The target is a CYTH domain-containing protein from the Microgenomates group, and the binder is a nanobody of 115 residues. Both are numbered sequentially along the chains shown here.

Target sequence: MDEVEIRGKVGRKEFNKLQEFFSKKTLFVDEYERLTIDISPGFDPKTRNWDQINKKDDNNQIDLRIKKSGKNEKISVKLGYYASKSRQEFEIELKEGELIDSLRLFEALGFKTGMIYFWKSSLYKYNDFEIKINEYPSGYRDWEIESQNPEYDPDELATELNLHPFTEEEFREYIDWKNNNLHEIYSIDKVKELLKNYV

Starting binder sequence: QVQLVESGGGLVQAGGSLRLSCAASGFTSSLYLTYWYRQAPGKEREWVAAINSNGDFIEYADSVKGRFTISRDNAKNTVYLQMNSLKPEDTAVYYCYVFSIGSYWGQGTQVTVSA

Co-folded model of the target and the binder:
């Protein structure tokens, strides 16, 4: 649960350098597609964001997501300020058929609004770091560096790789941009429709 | 289900032009990214160009930048690759690839550039 994670955007030039670095080091672990249903409380469909409740230093925020990669489906909850580098996290693996039932359960509990995300991740291991490079159907890319070992600082690795982690303000602006340009409005019917095409 | 129909390949002399088409259907997501890849005999498949479904993201491989133009026609849900100033090293099977919820490959179309 004590996971340290930082994020940033990556342009085409930086992306090519990262791919070359990881390819030469043979650090590749996995490549997977991720469908994420984000039903965190406070989503406003008119503005397509959570800005009304995403206040600076609000440590009571709930990040509630259902994630699917192939047959692997899970519920993921993060507690704490959404832009912080470290949040308490809980995950529960789902059995076949439980994804839609989980959504119905959460809607009965009042988690009825949100967005649907889709991207492809390339996962790399380097020392005790986990690095993800995410590609979206828009063509844009971002990265994540995380470590569960406090002796390994993700910010130091980002500096070594010439990556520029988001500031809090930049992260907020990037999330707003993604919500308005990349993500789809959540409904159970939309999820069912998308799952029919998910191989 | 997603279907991709490629066309426009053929034989052309060096310095000539060809226009490839990839007609796509069956997407349930509003966003998807269409790539052109190519594979020359005895070589690995390589990325050539990409365009997203709303047209605000376009990328080219360095080897084709300035010579190839990717575009789309939203009314026909078709992506085009205009290939100008063709060189013998552009000879390859060109594949349409769509990244959406799921990933889909076309069957490929042969482009042959004679010296």
């Amino acid at each position: 649960m004590d996971e340290v994670e930082i994020r940033g955007k990556v342009g085409r030039k930086e992306f090519n350098k990262l791919q070359e670095f990881f390819s030469k080091k043979t650090l590749f672990v996995d490549e997977y597609e991720r469908l994420t249903i984000d039903i965190s409380p406070g989503f406003d469909p008119k503005t397509r964001n959570w800005d009304q409740i995403n206040k600076k230093d609000d440590n009571n925020q709930i990040d509630l997501r259902i994630k699917k990669s192939g047959k692997n489906e899970k519920i993921s909850v993060k507690l704490g300020y959404y832009a912080s580098k470290s949040r308490q996290e809980f995950e529960i693996e789902l059995k076949e058929g439980e994804l839609i039932d989980s959504l119905r359960l959460f809607e009965a509990l009042g988690f009825k609004t949100g967005m649907i995300y889709f991207w492809k991740s390339s996962l790399y291991k380097y020392n005790d770091f986990e690095i993800k490079i995410n590609e979206y159907p828009s063509g844009y890319r971002d990265w994540e560096i995380e470590s569960q070992n406090p002796e390994y600082d993700p910010d130091e690795l980002a500096t070594e790789l010439n990556l520029h982690p988001f500031t809090e303000e930049e992260f907020r602006e990037y999330i707003d941009w993604k919500n308005n340009n990349l993500h789809e409005i959540y409904s159970i019917d939309k999820v069912k429709e998308l799952l029919k095409n998910y191989v | 289900q997603v279907q991709l129909v490629e066309s426009g390949g053929g034989l052309v002399q060096a310095g000539g032009s060809l226009r490839l088409s990839c007609a796509a259907s069956g997407f349930t997501s509003s966003l998807y990214l269409t790539y052109w890849y190519r594979q020359a005999p005895g070589k690995e498949r390589e990325w050539v160009a990409a365009i997203n479904s709303n047209g605000d993201f376009i990328e080219y491989a360095d080897s084709v930048k300035g010579r190839f133009t990717i575009s789309r026609d939203n009314a026909k849900n078709t992506v085009y690759l205009q290939m100008n100033s063709l060189k013998p090293e552009d000879t390859a099977v060109y594949y349409c690839y769509v990244f959406s919820i799921g990933s889909y490959w076309g069957q490929g179309t042969q482009v042959t550039v004679s010296a």

Every structure and every binding outcome below is a computer prediction; none has been measured in a laboratory.

## D56G

What consequence is D56G predicted to have for the binding of the nanobody to the target? D56 sits in CDR2, the second of the binder's three variable loops. In the starting design, the first incumbent, it makes only slight contact with the target's Y140.

Result: Predicted binding becomes weaker, and the incumbent stays. The model gives no reliable placement for the variant, so its new contacts are unknown. One possible reason is that glycine removes a negative charge from a loop that lies near the target's positively charged R141.

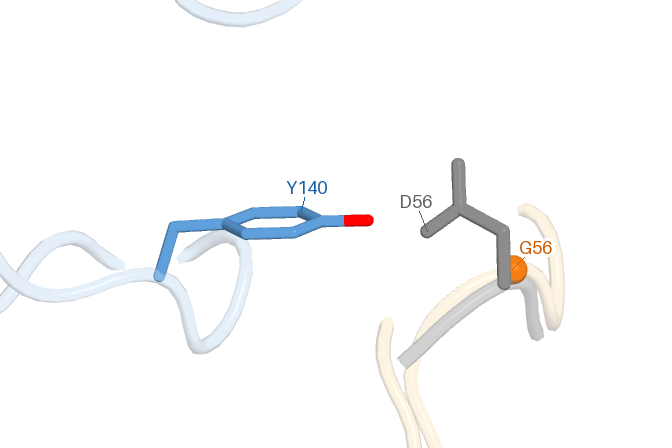
Close-up of D56G beside the target's Y140, with the old side chain in gray, the new one in orange and the target residue in blue. Dashes in these pictures mark polar contacts in a single prediction; the discussion ignores those that don't recur across predictions.

## T28I/F99Y

Would swapping the incumbent for the T28I/F99Y variant be expected to improve binding to the target? T28, in CDR1, bonds through its backbone to the target's K190, rests against E193 and hydrogen-bonds with N197. F99, in CDR3, lies across a broad patch of the target: F118, W119, K120, E135, Y136 and P137.

Result: No, a large predicted setback, so the incumbent stays. The variant has no dependable modelled pose. Isoleucine cannot replace threonine's side-chain hydrogen bonding, and tyrosine brings a polar hydroxyl to a largely greasy contact. Either could plausibly hurt, and this variant cannot separate them.

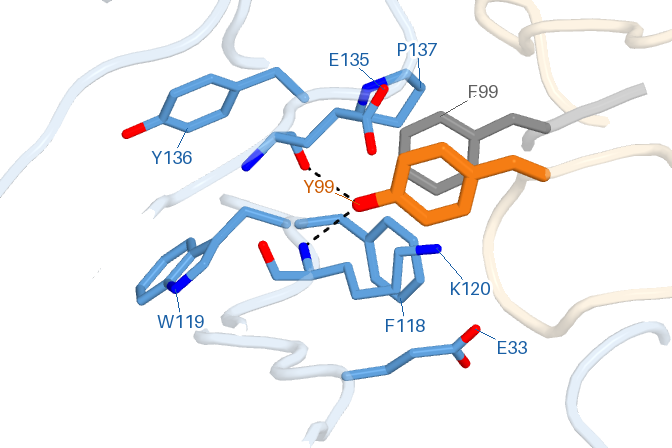
Close-up of F99Y, with the target's E33, F118, W119, K120, E135, Y136 and P137.

## F57S

Would F57S be predicted to help or hurt the interaction with the target? F57 is in CDR2, where its aromatic ring covers the target's S138, G139 and Y140.

Result: Hurt, according to the prediction, and the incumbent is kept. No trustworthy pose is available for the variant. The likely reason is lost surface: serine is small and polar, and cannot cover Y140 and its neighbors as a phenylalanine ring does.

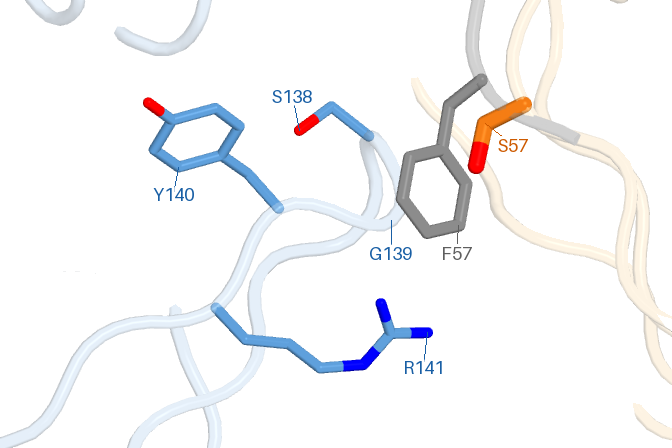
Close-up of F57S, with the target's S138, G139, Y140 and R141.

## L33W

Rank L33W against the incumbent: which is predicted to bind the target more strongly? L33, in CDR1, pairs backbone to backbone with the target's P137, while its side chain nestles against P137 and G139.

Result: The incumbent is predicted to bind far more strongly, and it stays. The model does not settle on a pose for the variant. Tryptophan is much bulkier than leucine, so it may simply be too large for a spot where the two backbones run this close together.

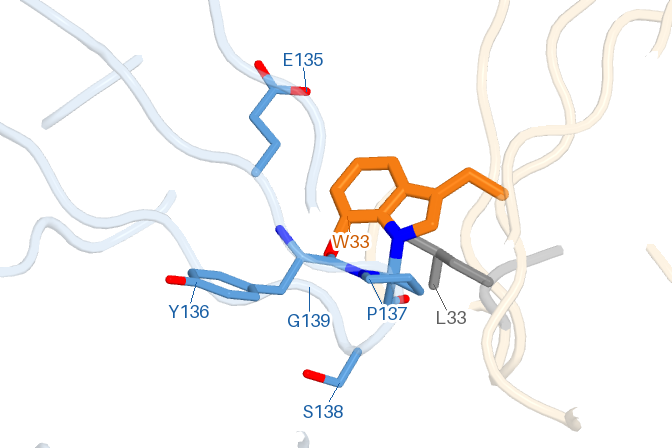
Close-up of L33W, with the target's E135, Y136, P137, S138 and G139.

## I101V

What consequence is I101V predicted to have for binding to the target? I101 is a CDR3 residue whose greasy side chain meets the target's F118, L194 and Y198.

Result: Predicted binding becomes stronger, and the variant becomes the incumbent. V101 touches the same three target residues. Valine keeps the greasy character with slightly less bulk, but the contacts themselves do not explain the gain.

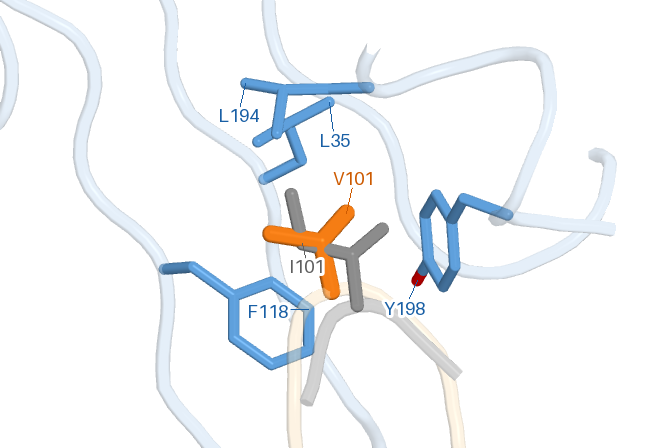
Close-up of I101V, with the target's L35, F118, L194 and Y198.

## Y32H/L33I

Would swapping the incumbent for the Y32H/L33I variant be expected to improve binding? Both positions are in CDR1. Y32 only grazes the target's P137, while L33 makes the backbone pairing with P137 and rests against P137 and G139.

Result: Yes, a predicted improvement, and the variant is carried forward. H32 still only grazes P137. I33 keeps the backbone pairing and its contact with P137 but gives up G139. Elsewhere, the binder's Y97 gains a hydrogen bond to the target's K120, while E59 loses its salt bridge with R141 and F99 loses contact with E135. These mixed changes do not account for the gain, nor do they show which replacement matters.

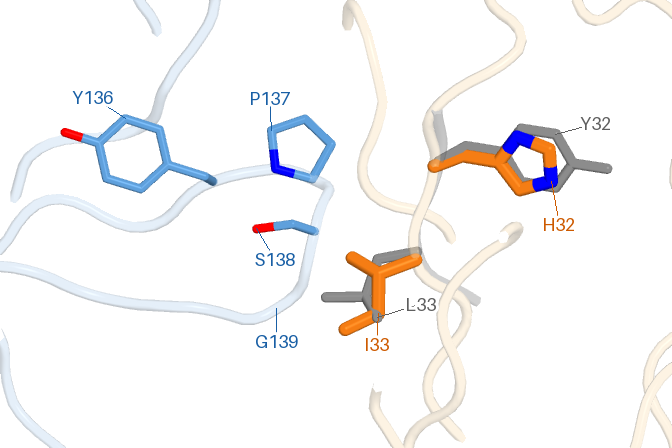
Close-up of Y32H and L33I, with the target's Y136, P137, S138 and G139.

## I33L

Would I33L be predicted to help or hurt the interaction with the target? This replacement restores the original leucine while leaving H32 in place. In the incumbent, I33 pairs with P137 through the backbone and touches it with its side chain.

Result: Neither, really; predicted binding is about the same, and the incumbent stays. L33 keeps the pairing and regains G139, while L31 loses contact with P137 and Y97 loses its bond to K120. Isoleucine and leucine are similar in size and greasiness, which fits the tie. It also suggests that Y32H supplied most of the previous gain, since that gain largely survives without I33.

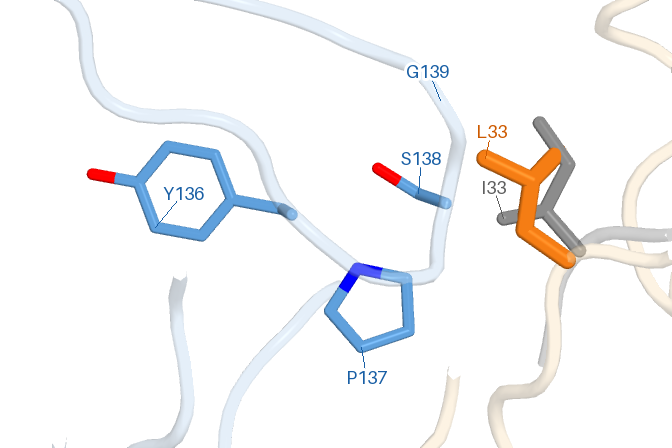
Close-up of I33L, with the target's Y136, P137, S138 and G139.

## T28N/E59W

Rank T28N/E59W against the incumbent: which is predicted to bind more strongly? T28, in CDR1, rests against the target's E193 and hydrogen-bonds with N197. E59, in CDR2, lies close to R12 and R141, though it makes only light contact with them in this model.

Result: The incumbent is predicted to bind far more strongly, and it remains. The variant's pose is too uncertain to read contacts from. A plausible cost is the loss of glutamate's negative charge beside two arginines, which tryptophan cannot replace. The share owed to T28N is unknown.

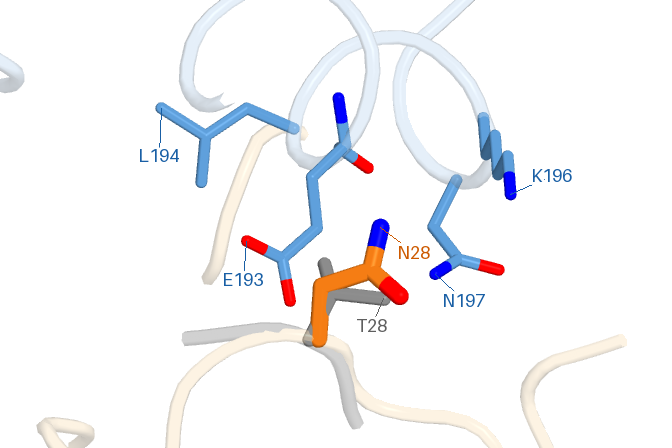
Close-up of T28N, with the variant laid onto the earlier design's pose and the target's E193, L194, K196 and N197 drawn.

## H32M/V101K

What consequence is H32M/V101K predicted to have for binding to the target? H32 touches P137 only lightly. V101 sits in the greasy contact formed with the target's F118, L194 and Y198.

Result: Predicted binding becomes much weaker, and the incumbent stays. M32 still makes only slight contact with P137. K101 forms a salt bridge with E184 and keeps F118 and L194, but loses Y198. Other bonds appear, including E59 with R141, while G26 loses its backbone bond to N197. Placing a charged lysine among greasy residues probably costs more than the new salt bridge returns, although the two replacements were not tested apart.

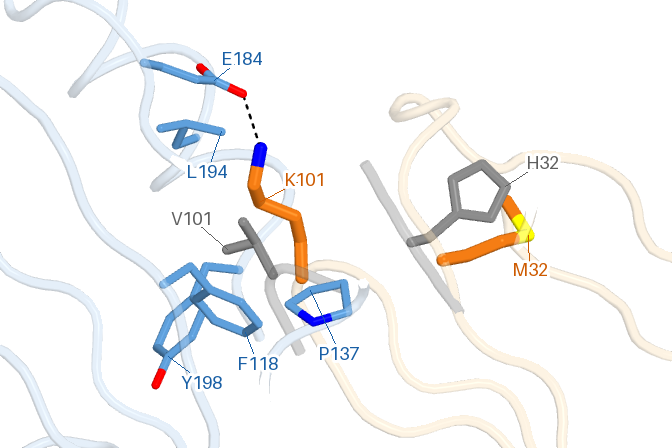
Close-up of H32M and V101K, with the target's F118, P137, E184, L194 and Y198.

## I33F/F57L

Would swapping the incumbent for the I33F/F57L variant be expected to improve binding? I33 pairs with P137 and rests against it. F57 covers G139 and Y140.

Result: No, a predicted setback, so the incumbent stays. F33 keeps the backbone pairing and adds contact with G139, but L57 reaches only G139 and no longer touches Y140. E59 regains its salt bridge with R141, and N52 loses its contact with S138. The loss of the aromatic ring beside Y140 is one likely cause, but the extra bulk at position 33 may contribute too.

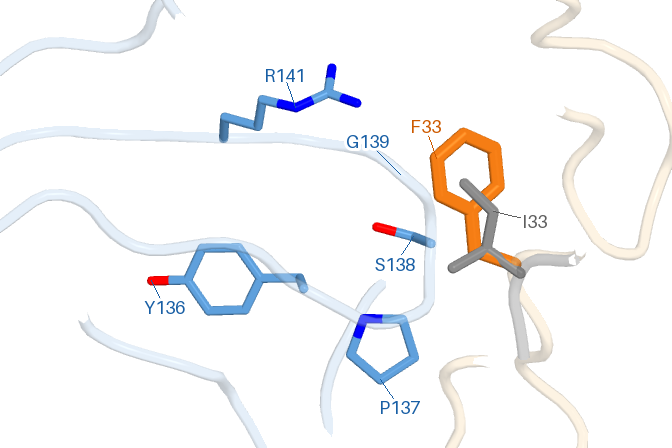
Close-up of I33F, with the target's Y136, P137, S138, G139 and R141.

## F57Y/F99Y

Would F57Y/F99Y be predicted to help or hurt the interaction with the target? Each replacement adds a hydroxyl to an aromatic ring. F57 lies over G139 and Y140, and F99 over E33, F118, W119, K120, Y136 and P137.

Result: Hurt, and by a large predicted margin; the incumbent is kept. On paper the variant gains bonds: Y57 to R141 and to the backbone of G139, and Y99 to the backbones of K120 and E135. Y99 also touches E135, but loses E33 and W119, and Y97 loses its bond to K120. The new hydrogen bonds may not repay the cost of stripping water from the added hydroxyls. Which tyrosine does more harm is not resolved.

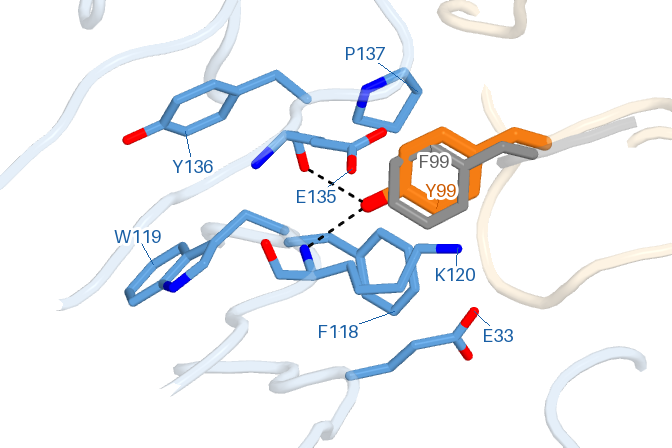
Close-up of F99Y, with the target's E33, F118, W119, K120, E135, Y136 and P137.

## S30N

Rank S30N against the incumbent: which is predicted to bind the target more strongly? S30 is in CDR1 and has no lasting contact with the target in the incumbent's model.

Result: Neither; the two look equivalent in prediction, and the incumbent stays. N30 gains a hydrogen bond to the target's E184, but through its backbone. The asparagine side chain itself adds no listed contact, which is consistent with the tie.

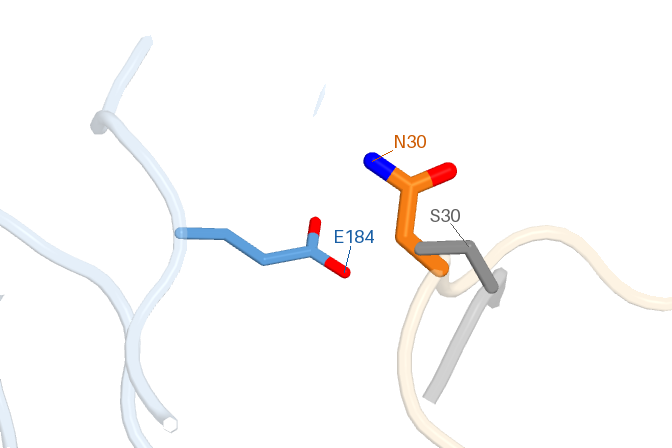
Close-up of S30N, with the target's E184.

## H32R

What consequence is H32R predicted to have for binding to the target? H32, in CDR1, has only a slight contact with P137.

Result: None of note; predicted binding is about unchanged, and the incumbent stays. R32 touches P137 just as lightly. Elsewhere, E59 regains its salt bridge with R141 and F99 reaches E135, while Y97 loses its bond to K120. With so little contact at position 32, a change of side chain there may matter little directly.

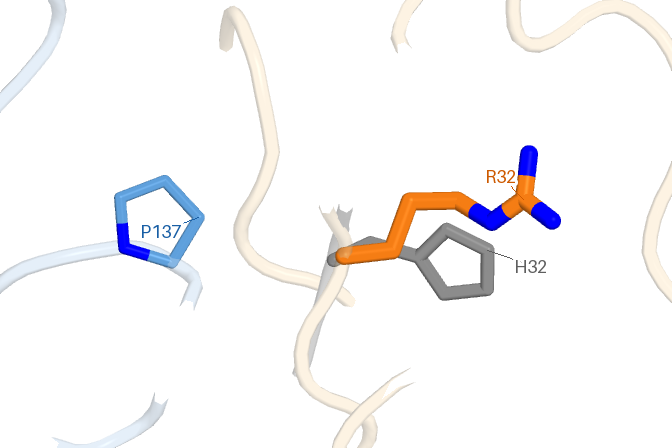
Close-up of H32R, with the target's P137.

## G26S

Would swapping the incumbent for the G26S variant be expected to improve binding? G26, at the start of CDR1, makes a backbone hydrogen bond to the target's N197.

Result: No, a lateral change by prediction, so the incumbent stays. S26 has no lasting contact with the target, while F99 gains contact with E135. The tie suggests that the lost backbone bond contributes little.

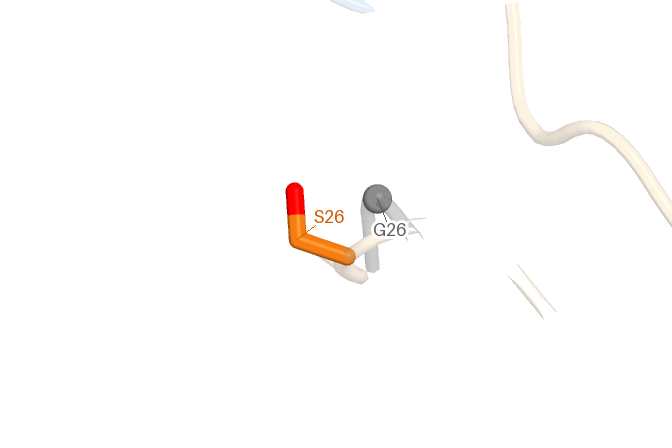
Close-up of G26S, where no target residue is close enough to be drawn.

## F99W/Y104W

Would F99W/Y104W be predicted to help or hurt the interaction with the target? Both positions are in CDR3. F99 covers E33, F118, W119, K120, Y136 and P137, while Y104's side chain hydrogen-bonds to the backbone of N197.

Result: Help, according to the prediction, and the variant becomes the incumbent. W99 hydrogen-bonds with E33 and lies against F118, K120, E135, Y136 and P137. W104 trades its hydrogen bond for direct contact with N197. E59 regains its salt bridge with R141, but the bonds from G26 to N197, Y97 to K120 and S103 to E33 are lost. Tryptophan's large aromatic surface, with one polar group that can bond, suits the mixed patch around position 99. Still, the gain belongs to the pair.

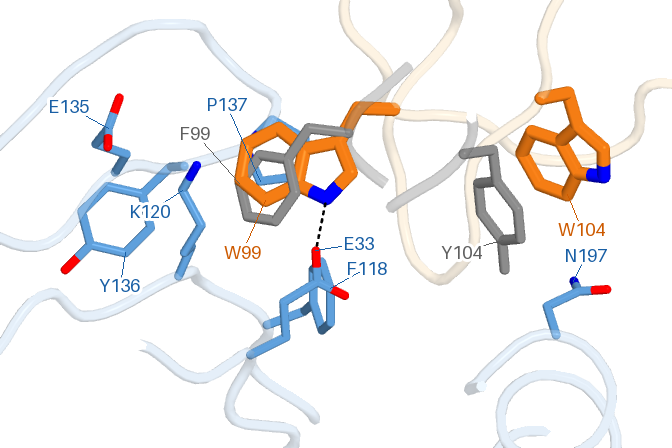
Close-up of F99W and Y104W, with the target's E33, F118, K120, E135, Y136, P137 and N197.

## F57M/W99Y

Rank F57M/W99Y against the incumbent: which is predicted to bind more strongly? F57 rests on G139 and Y140. W99 bonds with E33 and spreads over F118, K120, E135, Y136 and P137.

Result: The incumbent is predicted to bind far more strongly, and it stays. M57 still touches G139 and Y140. Y99 keeps F118, Y136 and P137 and bonds to the backbones of K120 and E135, but loses its bond with E33. G26 regains its bond to N197, while L31 loses S138. The smaller ring and the lost E33 bond are likely costs, though methionine's part is not isolated.

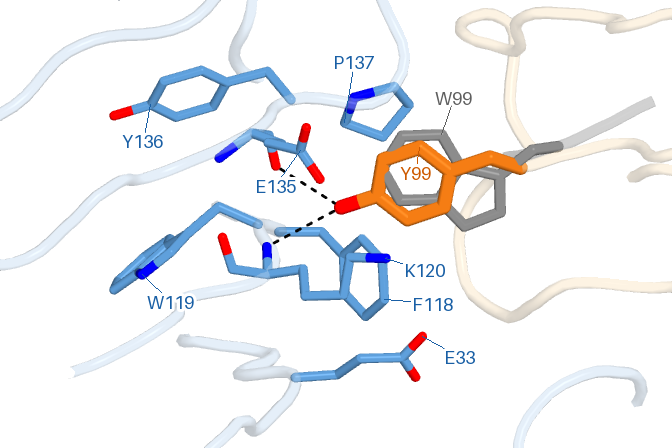
Close-up of W99Y, with the target's E33, F118, W119, K120, E135, Y136 and P137.

## L31A

What consequence is L31A predicted to have for binding to the target? L31, in CDR1, touches the target's P137, S138 and L182.

Result: Predicted binding becomes stronger, and the variant becomes the incumbent. A31 keeps only L182, so the contacts do not explain the gain. The smaller side chain may relieve crowding, but that is a guess.

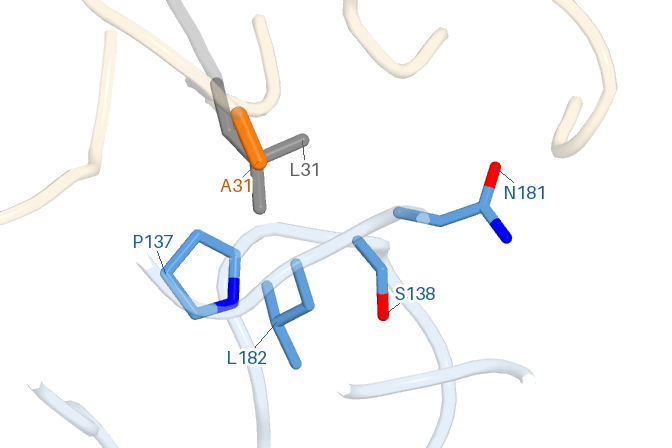
Close-up of L31A, with the target's P137, S138, N181 and L182.

## Which design is best overall?

The L31A variant is the best design, and it is predicted to bind far more strongly than the starting binder. It carries six replacements: L31A, Y32H, L33I, F99W, I101V and Y104W.

Final binder sequence: QVQLVESGGGLVQAGGSLRLSCAASGFTSSAHITYWYRQAPGKEREWVAAINSNGDFIEYADSVKGRFTISRDNAKNTVYLQMNSLKPEDTAVYYCYVWSVGSWWGQGTQVTVSA

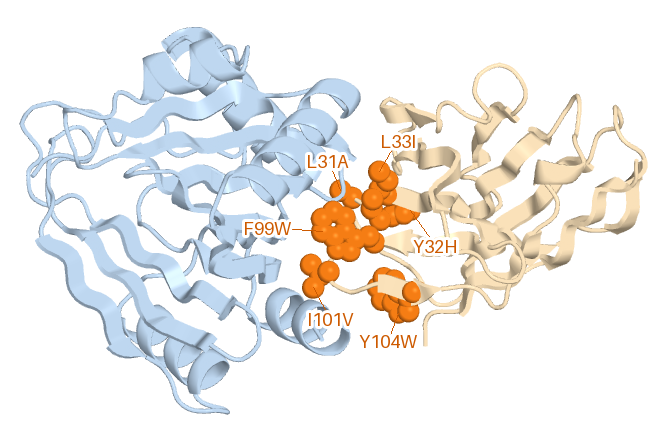
The whole final complex, with the target in pale blue, the binder in pale orange and the side chains that differ from the start shown as orange spheres.

## What does this target want from a binder?

The predictions favor a broad aromatic side chain at position 99, facing F118, Y136 and P137 and within reach of E33. Tryptophan is the best choice seen, though it arrived together with W104. Tyrosine there features in three large setbacks, always beside another replacement.

At position 57, phenylalanine against G139 and Y140 is favored. Serine loses on its own; leucine, tyrosine and methionine appear only in losing pairs. Position 101 favors a compact, greasy residue, with valine ahead of isoleucine, and lysine looks unwise.

Position 33 accepts leucine or isoleucine equally well beside P137. Tryptophan is strongly disfavored, and phenylalanine is doubtful. At position 31, small alanine is preferred to leucine.

Negative charge suits the side facing the target's R12 and R141. In the final model E59 bridges to R141 and D62 to R12, and losing D56 is unfavorable. E59W and both changes to T28 were tried only in losing pairs, so keeping the originals is the cautious choice.

Positions 26 and 30 tolerate the changes tried, and position 32 takes histidine or arginine equally well. Added hydrogen bonds alone are a poor guide here: several variants gain them and are still predicted to bind worse.